# Designing a nanobody against a phage tail fiber

The surface this nanobody covers on its target, a phage tail fiber from Enterobacteriaceae, is made of short helices and loops. Aromatic and aliphatic side chains form a hydrophobic patch, bordered by polar and charged groups.

Target sequence: MMHLKNIVAGNPKTPDQYQLTKKFGVVWLYDEDGKNWYEEQKNFAADTLKVAYDKSNIIVAINKDASKINPEGRSVVELPDITANRRADVSGRWMYYGEREQIIRRFIHRKNCASK

Starting nanobody: QVQLQESGGGLVQAGGSLRLSCAASGRSLSDYNPGWFRKAPGKEREFVAAIHGRLGGTYYADSVKGRFAFSRDNAKNTVYLQMNSLKPEDTAVYYCVAQDKYKINILYDSDYDYWGQGTQVTVSS

Computed backbone of the complex, before any changes:
Amino acid sequence: MMHLKNIVAGNPKTPDQYQLTKKFGVVWLYDEDGKNWYEEQKNFAADTLKVAYDKSNIIVAINKDASKINPEGRSVVELPDITANRRADVSGRWMYYGEREQIIRRFIHRKNCASK
Amino acid sequence: QVQLQESGGGLVQAGGSLRLSCAASGRSLSDYNPGWFRKAPGKEREFVAAIHGRLGGTYYADSVKGRFAFSRDNAKNTVYLQMNSLKPEDTAVYYCVAQDKYKINILYDSDYDYWGQGTQVTVSS
């Protein structure tokens, strides 16, 4: 399972990356461990969900194709393509709960805690 | 493997326009970075334009920027090169090309594994 946390812009690190920055102004994106977002995409499985979440753990993008996700300022986690995960959307009501590697519903979670 | 076939080349007067098409078969272009290279007589093959799926965006050689527009139609598995304000120095054989979408560098012809047969564009003064 792939998980790239807190992705931010950084400098190019290889000759090919320098060429693209010099020629076209390409901005390179790295997670907190220094892993390059564009290089790491080859390690995602084709049939998994790629889930982007913000600093408040709110889900902001879901796609099977990681190249369609804007990862900057976010974290991206790979999850199984199962019904429990497919039910989430980008309405702001769904969160990634890292302690249990789960998607949870914000409203249902708070309501269940308060009323039950 | 992807197979590429260009069309739309021809003779045009300076200042005119042409639209090149490249139809892909065998595989979806969504798995590739498609692009265009050109070869003029007496010159080396030259990068013209490419779409980079991983990096996002469309990239142009300085010599064509602002005059050429490269686009993709995923439903038709086809890419287009709209060429406006054509000049005699644009005269060349234009090649549709593709590389694996995980390739980083789009600038070098040696990094493209798949090539069309080429289509001649001739710009007369």
């Amino acid at each position: 399972m792939m998980h790239l946390k807190n992705i931010v812009a950084g400098n190019p690190k290889t000759p090919d990356q320098y060429q693209l920055t010099k020629k076209f102004g390409v901005v390179w994106l790295y997670d907190e461990d220094g892993k390059n977002w564009y290089e790491e995409q080859k390690n995602f499985a084709a049939d998994t969900l790629k889930v982007a979440y913000d600093k408040s753990n709110i889900i902001v993008a879901i796609n099977k194709d990681a190249s369609k996700i804007n990862p900057e300022g976010r974290s991206v986690v790979e999850l199984p393509d199962i019904t429990a995960n497919r039910r989430a959307d980008v309405s702001g009501r769904w969160m990634y709960y890292g302690e249990r590697e789960q998607i949870i519903r914000r409203f249902i979670h708070r309501k269940n805690c308060a009323s039950k | 493997q992807v197979q590429l076939q260009e069309s739309g080349g021809g003779l045009v007067q300076a200042g005119g326009s042409l639209r090149l098409s490249c139809a892909a078969s065998g595989r979806s272009l969504s798995d590739y970075n498609p692009g265009w290279f050109r070869k003029a007589p007496g010159k080396e093959r030259e990068f013209v334009a490419a779409i980079h799926g991983r990096l996002g965006g469309t990239y142009y050689a300085d010599s064509v920027k602002g005059r050429f527009a490269f686009s993709r139609d995923n439903a038709k598995n086809t890419v287009y090169l709209q060429m406006n304000s054509l000049k005699p120095e644009d005269t060349a054989v234009y090649y549709c090309v593709a590389q694996d979408k995980y390739k980083i560098n789009i600038l070098y012809d040696s990094d493209y594994d798949y090539w069309g047969q080429g289509t001649q564009v001739t710009v007369s003064s």

Residues are numbered sequentially along each chain, not by an antibody scheme. All structures and binding outcomes here are computed predictions, with no experiment behind them.

At the start, the binder's CDR2 and CDR3 loops meet around the target's Phe24, Val26, Trp28 and Tyr38. Each mutant is compared with the parent, meaning the best design so far.

## Mutant 1: position 108

The substitution is tyrosine 108 to aspartate, in CDR3, where the tyrosine hydrogen bonds to the target's Gln19. Predicted binding is stronger, and this mutant becomes the parent. Asp108 makes no stable contact with the target, so the contacts leave the gain unexplained, though the hydrogen bond appears dispensable.

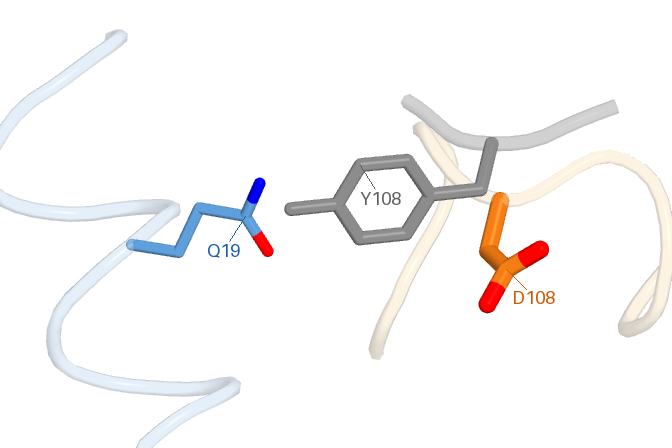
Tyrosine 108 to aspartate near Gln19, with the old side chain gray, the new one orange and target residues blue. These views use one predicted model apiece and draw its polar contacts as dashes; the text follows the consensus of the predictions, so the two can differ.

## Mutant 2: position 54

In CDR2, arginine 54 changes to leucine. The arginine hydrogen bonds to the backbone of the target's Tyr38 and lies against Tyr38, Gln41 and Ser67. The substitution is expected to enhance affinity and is kept. Leu54 retains only the Gln41 contact. Partly burying a charge costs favorable interactions with water, which the arginine's hydrogen bond may not have repaid.

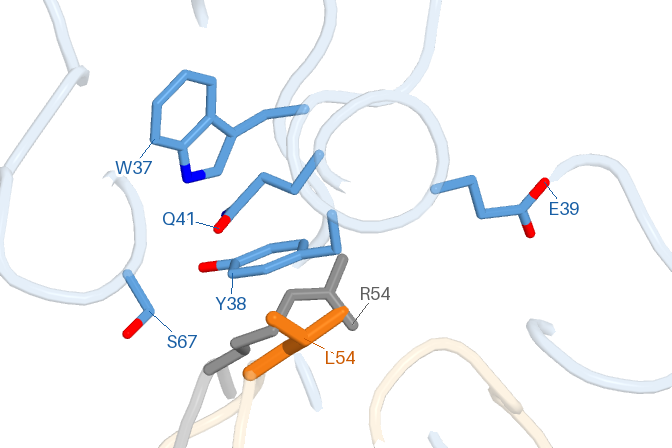
Arginine 54 to leucine, with the target's Tyr38, Gln41 and Ser67.

## Mutant 3: positions 59 and 104

Tyrosine 59 to arginine in CDR2 is paired with isoleucine 104 to valine in CDR3. The tyrosine rests on the target's Phe24, the isoleucine on Trp28 and Glu39. The mutant ranks far lower, with no reliable binding geometry. Either replacing the ring with a charge or shortening the branched chain could weaken hydrophobic packing.

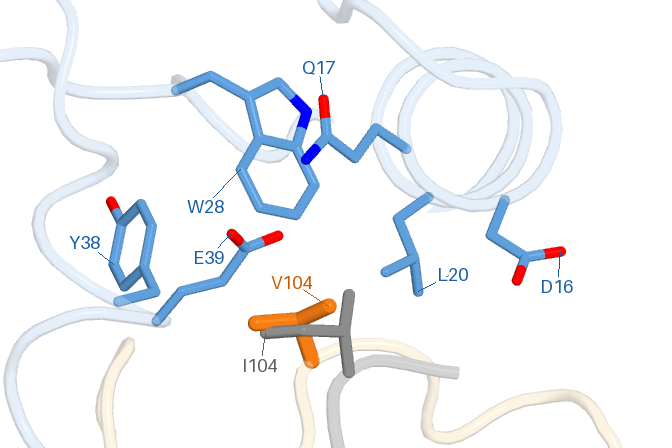
Isoleucine 104 to valine, near the target's Trp28, Tyr38 and Glu39.

## Mutant 4: positions 104 and 107

Here CDR3 takes isoleucine 104 to leucine and leucine 107 to proline. Ile104 touches the target's Trp28 and Glu39, while Leu107 spans Leu20, Lys23 and Phe24. The pair is computed to be strongly unfavorable.

Leu104 meets Trp28 and Tyr38, but Pro107 reaches only Phe24. Among other shifts, the binder's Asp62 loses its salt bridge to the target's Lys23, and its Asn105 stops packing against Asp16. Proline may reshape the loop, although neither substitution is isolated.

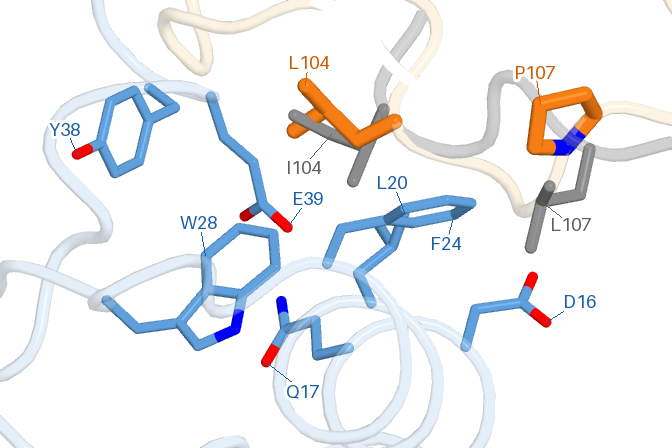
Isoleucine 104 to leucine and leucine 107 to proline, with target residues including Leu20, Phe24 and Trp28.

## Mutant 5: positions 53 and 102

Glycine 53 to alanine in CDR2 accompanies tyrosine 102 to phenylalanine in CDR3. The glycine grazes the target's Ser67, and the tyrosine lies along Gln41 and Lys42. This mutant ranks higher and becomes the parent.

Phe102 keeps both partners, suggesting the hydroxyl is unnecessary. Ala53 has no persistent contact, while the binder's Tyr59 now reaches the target's Val26. Alanine may stiffen CDR2, but this comparison cannot divide the credit.

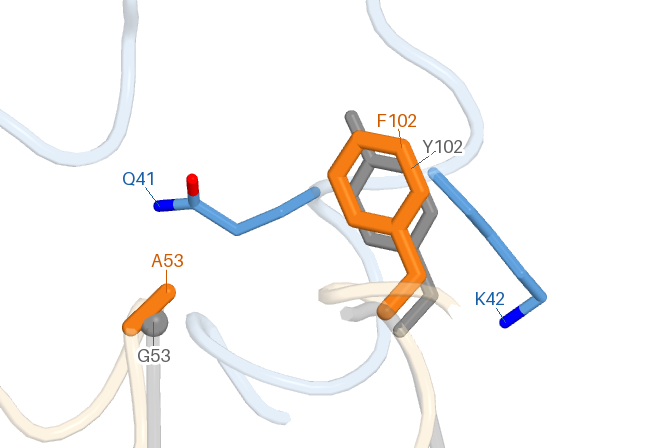
Tyrosine 102 to phenylalanine and glycine 53 to alanine, with the target's Gln41 and Lys42.

## Mutant 6: position 55

Next comes leucine 55 to arginine, at a CDR2 site nestled against the target's Val26, Trp28 and Tyr38. Predicted binding is weaker. Arg55 hydrogen bonds to the target's Val27 backbone but loses Trp28, and the binder's Asp111 comes close to the target's like-charged Asp16. The new bond probably cannot replace the lost hydrophobic packing.

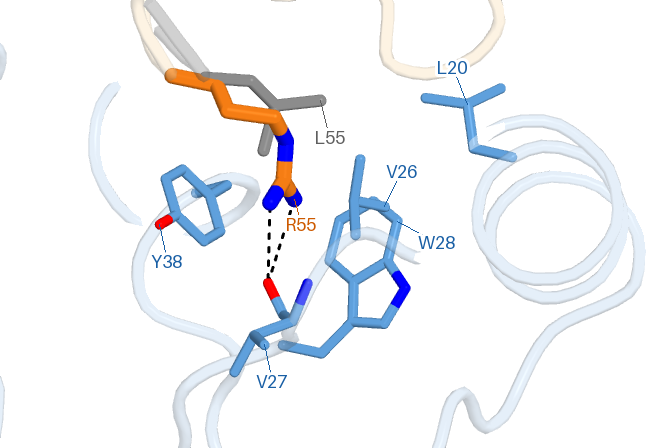
Leucine 55 to arginine, with the target's Val26, Val27, Trp28 and Tyr38.

## Mutant 7: position 107

The substitution is leucine 107 to tyrosine. In this parent, the leucine contacts the target's Gln19, Leu20, Lys23 and Phe24. The change is expected to reduce affinity sharply.

Tyr107 hydrogen bonds to Asp16 but leaves Phe24. The binder's Leu54 and Ile104 both lose the target's Tyr38, and its Asn105 loses a hydrogen bond to Gln19. The larger ring seems to shift the wider interface.

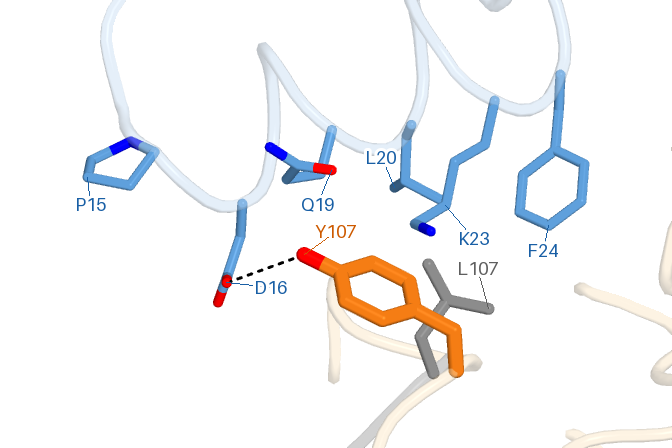
Leucine 107 to tyrosine, with the target's Asp16, Gln19, Leu20, Lys23 and Phe24.

## Mutant 8: positions 55 and 106

Leucine 55 to tyrosine is combined with isoleucine 106 to threonine in CDR3. The leucine sits on the target's Val26, Trp28 and Tyr38, while the isoleucine only brushes Leu20 and Phe24. The mutant ranks much lower, and its placement on the target is uncertain. Added bulk at 55, added polarity at 106, or both may disturb the hydrophobic patch.

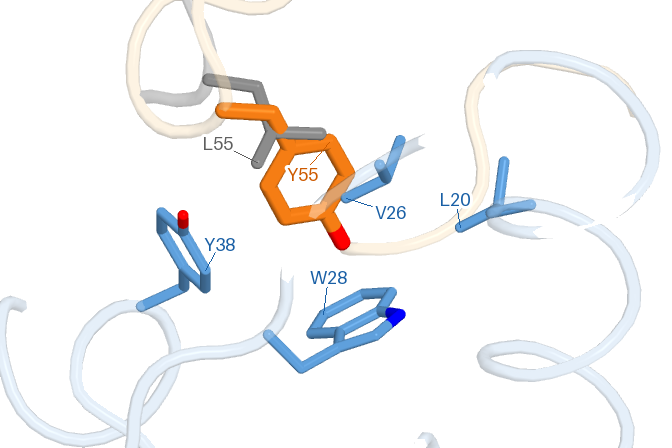
Leucine 55 to tyrosine, with the target's Leu20, Val26, Trp28 and Tyr38.

## Mutant 9: positions 59 and 101

This mutant joins tyrosine 59 to arginine with lysine 101 to methionine in CDR3. The tyrosine covers the target's Phe24 and Val26, and the lysine just reaches Asp65. Predicted binding is far weaker, and no dependable complex emerges. Arg59, shared with mutant 3, is a suspect, but removing a positive charge near Asp65 could also matter.

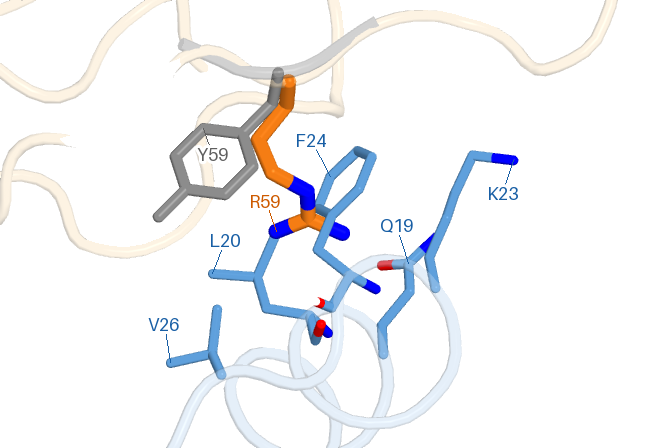
Tyrosine 59 to arginine, laid onto the parent's pose near the target's Lys23, Phe24 and Val26.

## Mutant 10: position 102

Phenylalanine 102 to isoleucine replaces the ring lying along the target's Gln41 and Lys42. The substitution is computed to be unfavorable. Ile102 holds Lys42 but loses Gln41, suggesting that a flat ring covers this stretch of helix better.

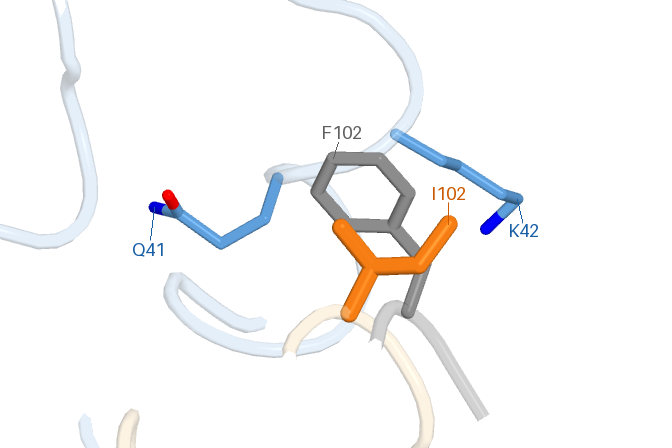
Phenylalanine 102 to isoleucine, with the target's Gln41 and Lys42.

## Mutant 11: positions 59 and 102

The substitutions are tyrosine 59 to tryptophan, over the target's Phe24 and Val26, and phenylalanine 102 to methionine, against Gln41 and Lys42. Together they rank lower than the parent.

Both new residues keep those partners. The binder's Asp108 gains a hydrogen bond to the target's Gln19 but approaches the negative Asp16. Repulsion or a poorer fit might contribute, though the contacts give no clear answer.

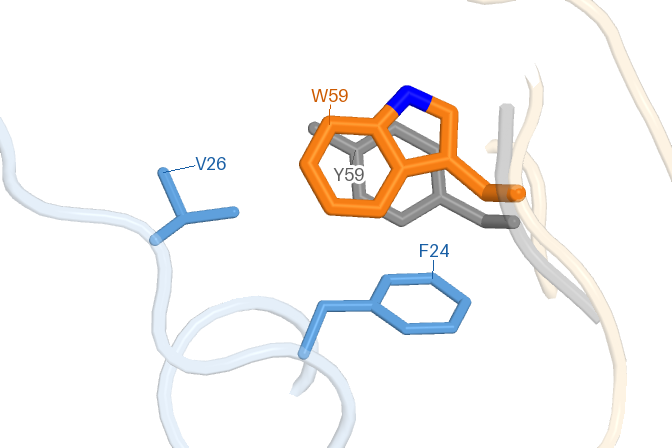
Tyrosine 59 to tryptophan, with the target's Phe24 and Val26.

## Mutant 12: positions 101 and 106

CDR3 receives lysine 101 to arginine and isoleucine 106 to methionine. The lysine makes only glancing contact with the target's Asp65, as does the isoleucine with Leu20 and Phe24. The pair is expected to enhance affinity, and both carry forward.

Arg101 forms a salt bridge with Asp65 and a hydrogen bond to Ser67, while Met106 settles against Phe24. The binder's Leu54 releases Tyr38 and its Tyr59 releases Val26. Arginine's broad charged tip and methionine's flexible reach are both plausible sources of the gain.

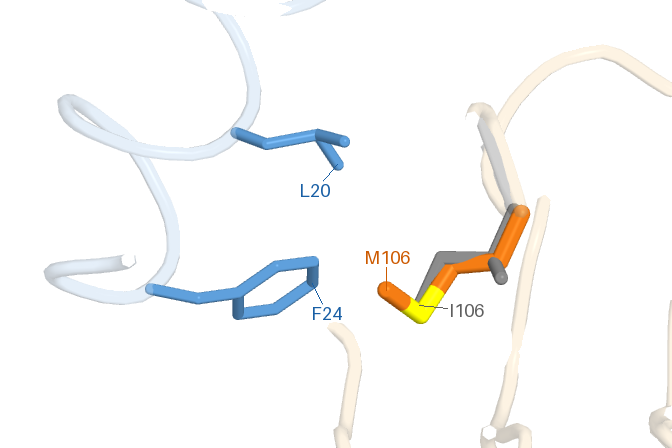
Isoleucine 106 to methionine, with the target's Leu20 and Phe24.

## Mutant 13: position 55

Leucine 55 to lysine alters the residue seated on the target's Val26, Trp28 and Tyr38. Predicted binding is much weaker, with no trustworthy pose. As with arginine, a charged group probably suits this nonpolar site poorly.

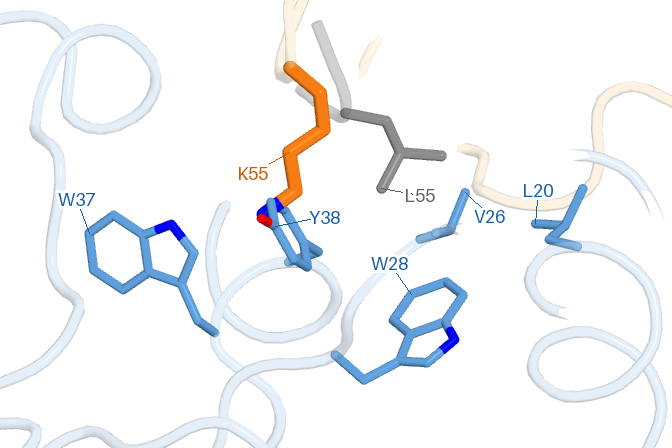
Leucine 55 to lysine, laid onto the parent's pose near the target's Val26, Trp28 and Tyr38.

## Mutant 14: positions 54 and 59

CDR2 takes leucine 54 to phenylalanine and tyrosine 59 to alanine. The leucine touches the target's Gln41, and the tyrosine Phe24. The combination is computed to be highly unfavorable, and the binding mode is unresolved. Removing the ring at 59 would uncover part of Phe24, although extra bulk at 54 may contribute.

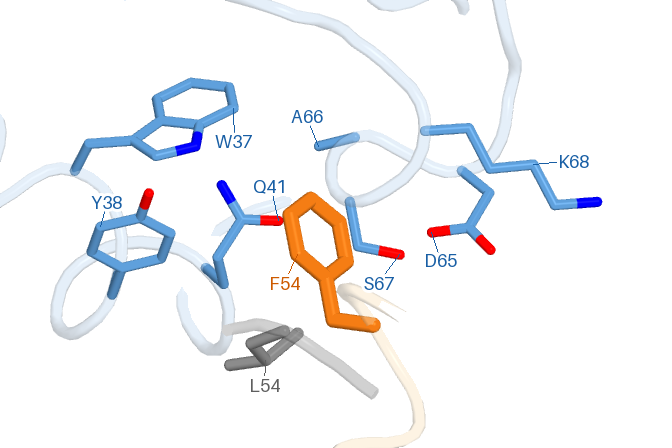
Leucine 54 to phenylalanine, laid onto the parent's pose near the target's Tyr38, Gln41 and Ser67.

## Mutant 15: positions 53 and 101

Alanine 53 to leucine comes with arginine 101 to threonine. The alanine skims the target's Ser67, while the arginine bonds to Asp65 and Ser67. The mutant ranks far below the parent. Neither new residue holds a lasting target contact. Losing the salt bridge and hydrogen bond is a likely cost, but Leu53 might also crowd its loop.

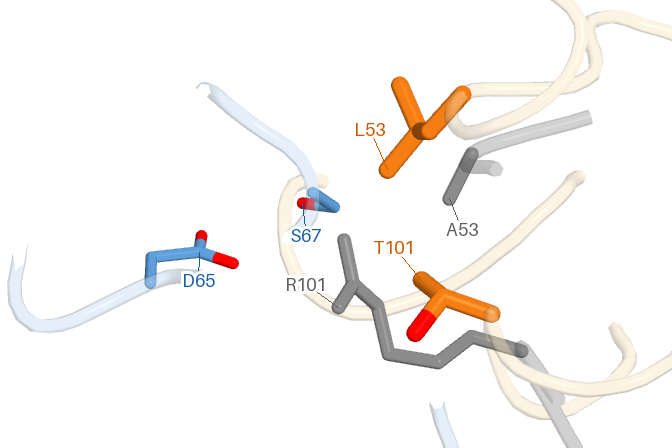
Arginine 101 to threonine and alanine 53 to leucine, with the target's Asp65 and Ser67.

## Mutant 16: position 55

Leucine 55 to valine shortens the side chain that meets the target's Val26, Trp28 and Tyr38. This is expected to reduce affinity greatly. Val55 keeps Val26 and Tyr38 but misses Trp28. Being hydrophobic is apparently insufficient without leucine's reach.

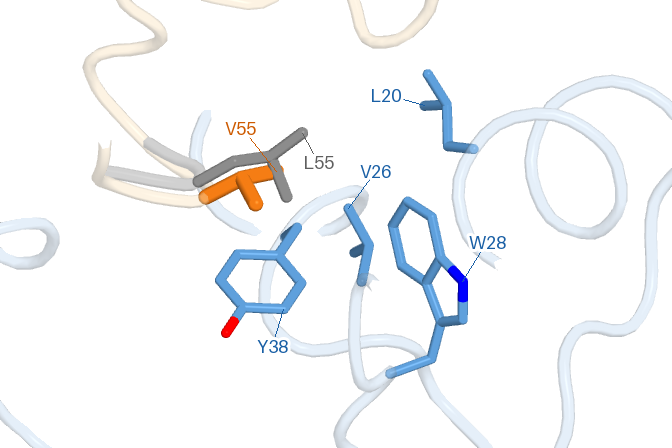
Leucine 55 to valine, with the target's Val26, Trp28 and Tyr38.

## Mutant 17: position 53

Alanine 53 to glycine reverts a residue that lightly touches the target's Ser67. Predicted binding is weaker. Gly53 has no stable target contact, and the binder's Met106 picks up Leu20, which does not explain the decline. Alanine's benefit, isolated here, may come from restricting the CDR2 backbone.

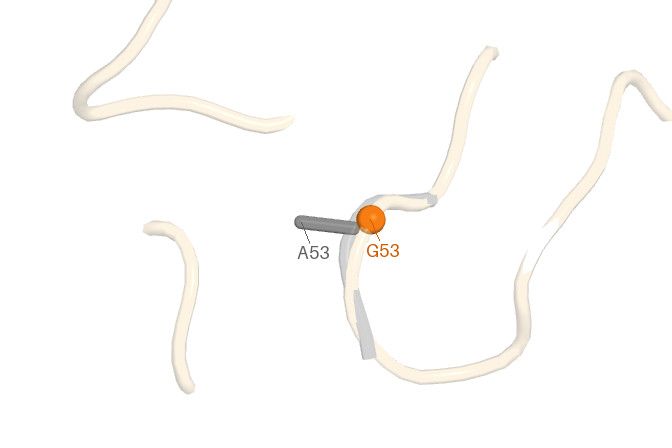
Alanine 53 to glycine, with no target residue close enough to be drawn.

## Mutant 18: positions 54 and 55

Leucine 54 to phenylalanine is paired with leucine 55 to isoleucine. Leu54 contacts the target's Gln41, and Leu55 contacts Val26, Trp28 and Tyr38. The mutant ranks lower.

Phe54 adds Ala66 and Ser67 to its partners, whereas Ile55 loses Trp28. That loss echoes Arg55 and Val55 and may outweigh the added contacts, though the two substitutions are not separated.

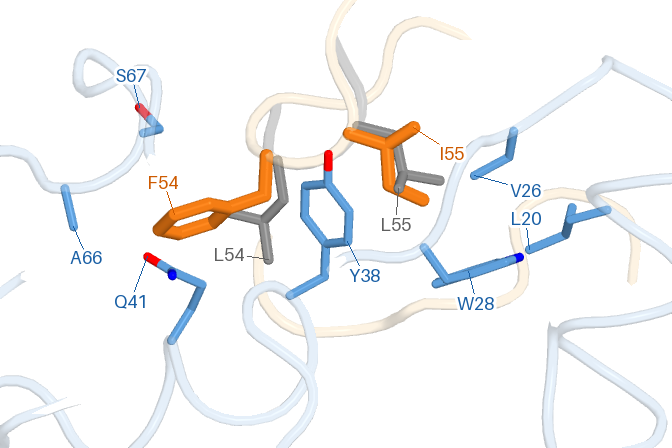
Leucine 55 to isoleucine and leucine 54 to phenylalanine, with target residues including Trp28, Gln41 and Ser67.

## The resulting design

Mutant 12 is the best overall, ranking far above the start with a confidently predicted interface. It carries the substituted residues Ala53, Leu54, Arg101, Phe102, Met106 and Asp108.

Final sequence: QVQLQESGGGLVQAGGSLRLSCAASGRSLSDYNPGWFRKAPGKEREFVAAIHALLGGTYYADSVKGRFAFSRDNAKNTVYLQMNSLKPEDTAVYYCVAQDRFKINMLDDSDYDYWGQGTQVTVSS

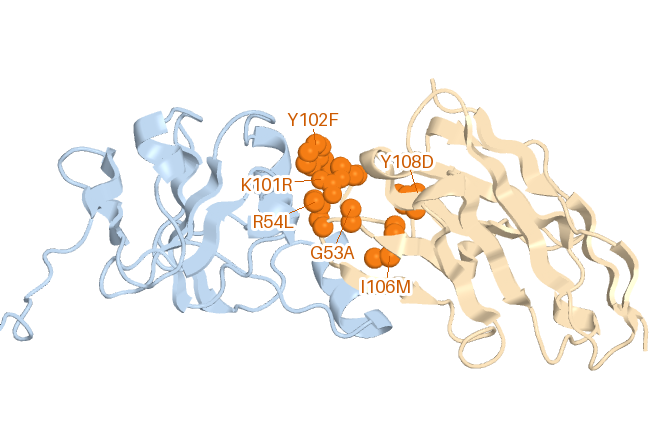
The final complex, with the target pale blue, the binder pale orange and side chains that differ from the start as orange spheres.

## What this target wants from a binder

The predictions favor close nonpolar packing on the central patch. The binder's Leu55 and Ile104 share the target's Trp28 and Tyr38, and its Phe47, Tyr59, Met106 and Leu107 surround Phe24. Leucine is preferred over every alternative tried at 55 and 107. Tyrosine looks worth keeping at 59, although it was only replaced in paired substitutions.

At the rim, the favored binder has an aromatic ring at 102 against the target's Gln41 and Lys42, leucine at 54 beside Gln41, and arginine at 101 facing Asp65 and Ser67. Its Asn105 retains a hydrogen bond to the target's Asp16. Alanine at 53 and aspartate at 108 are favored despite little direct contact.

The predictions argue against charged or shorter side chains at 55, a bulky ring at 107, and trading hydrophobic packing for a new hydrogen bond.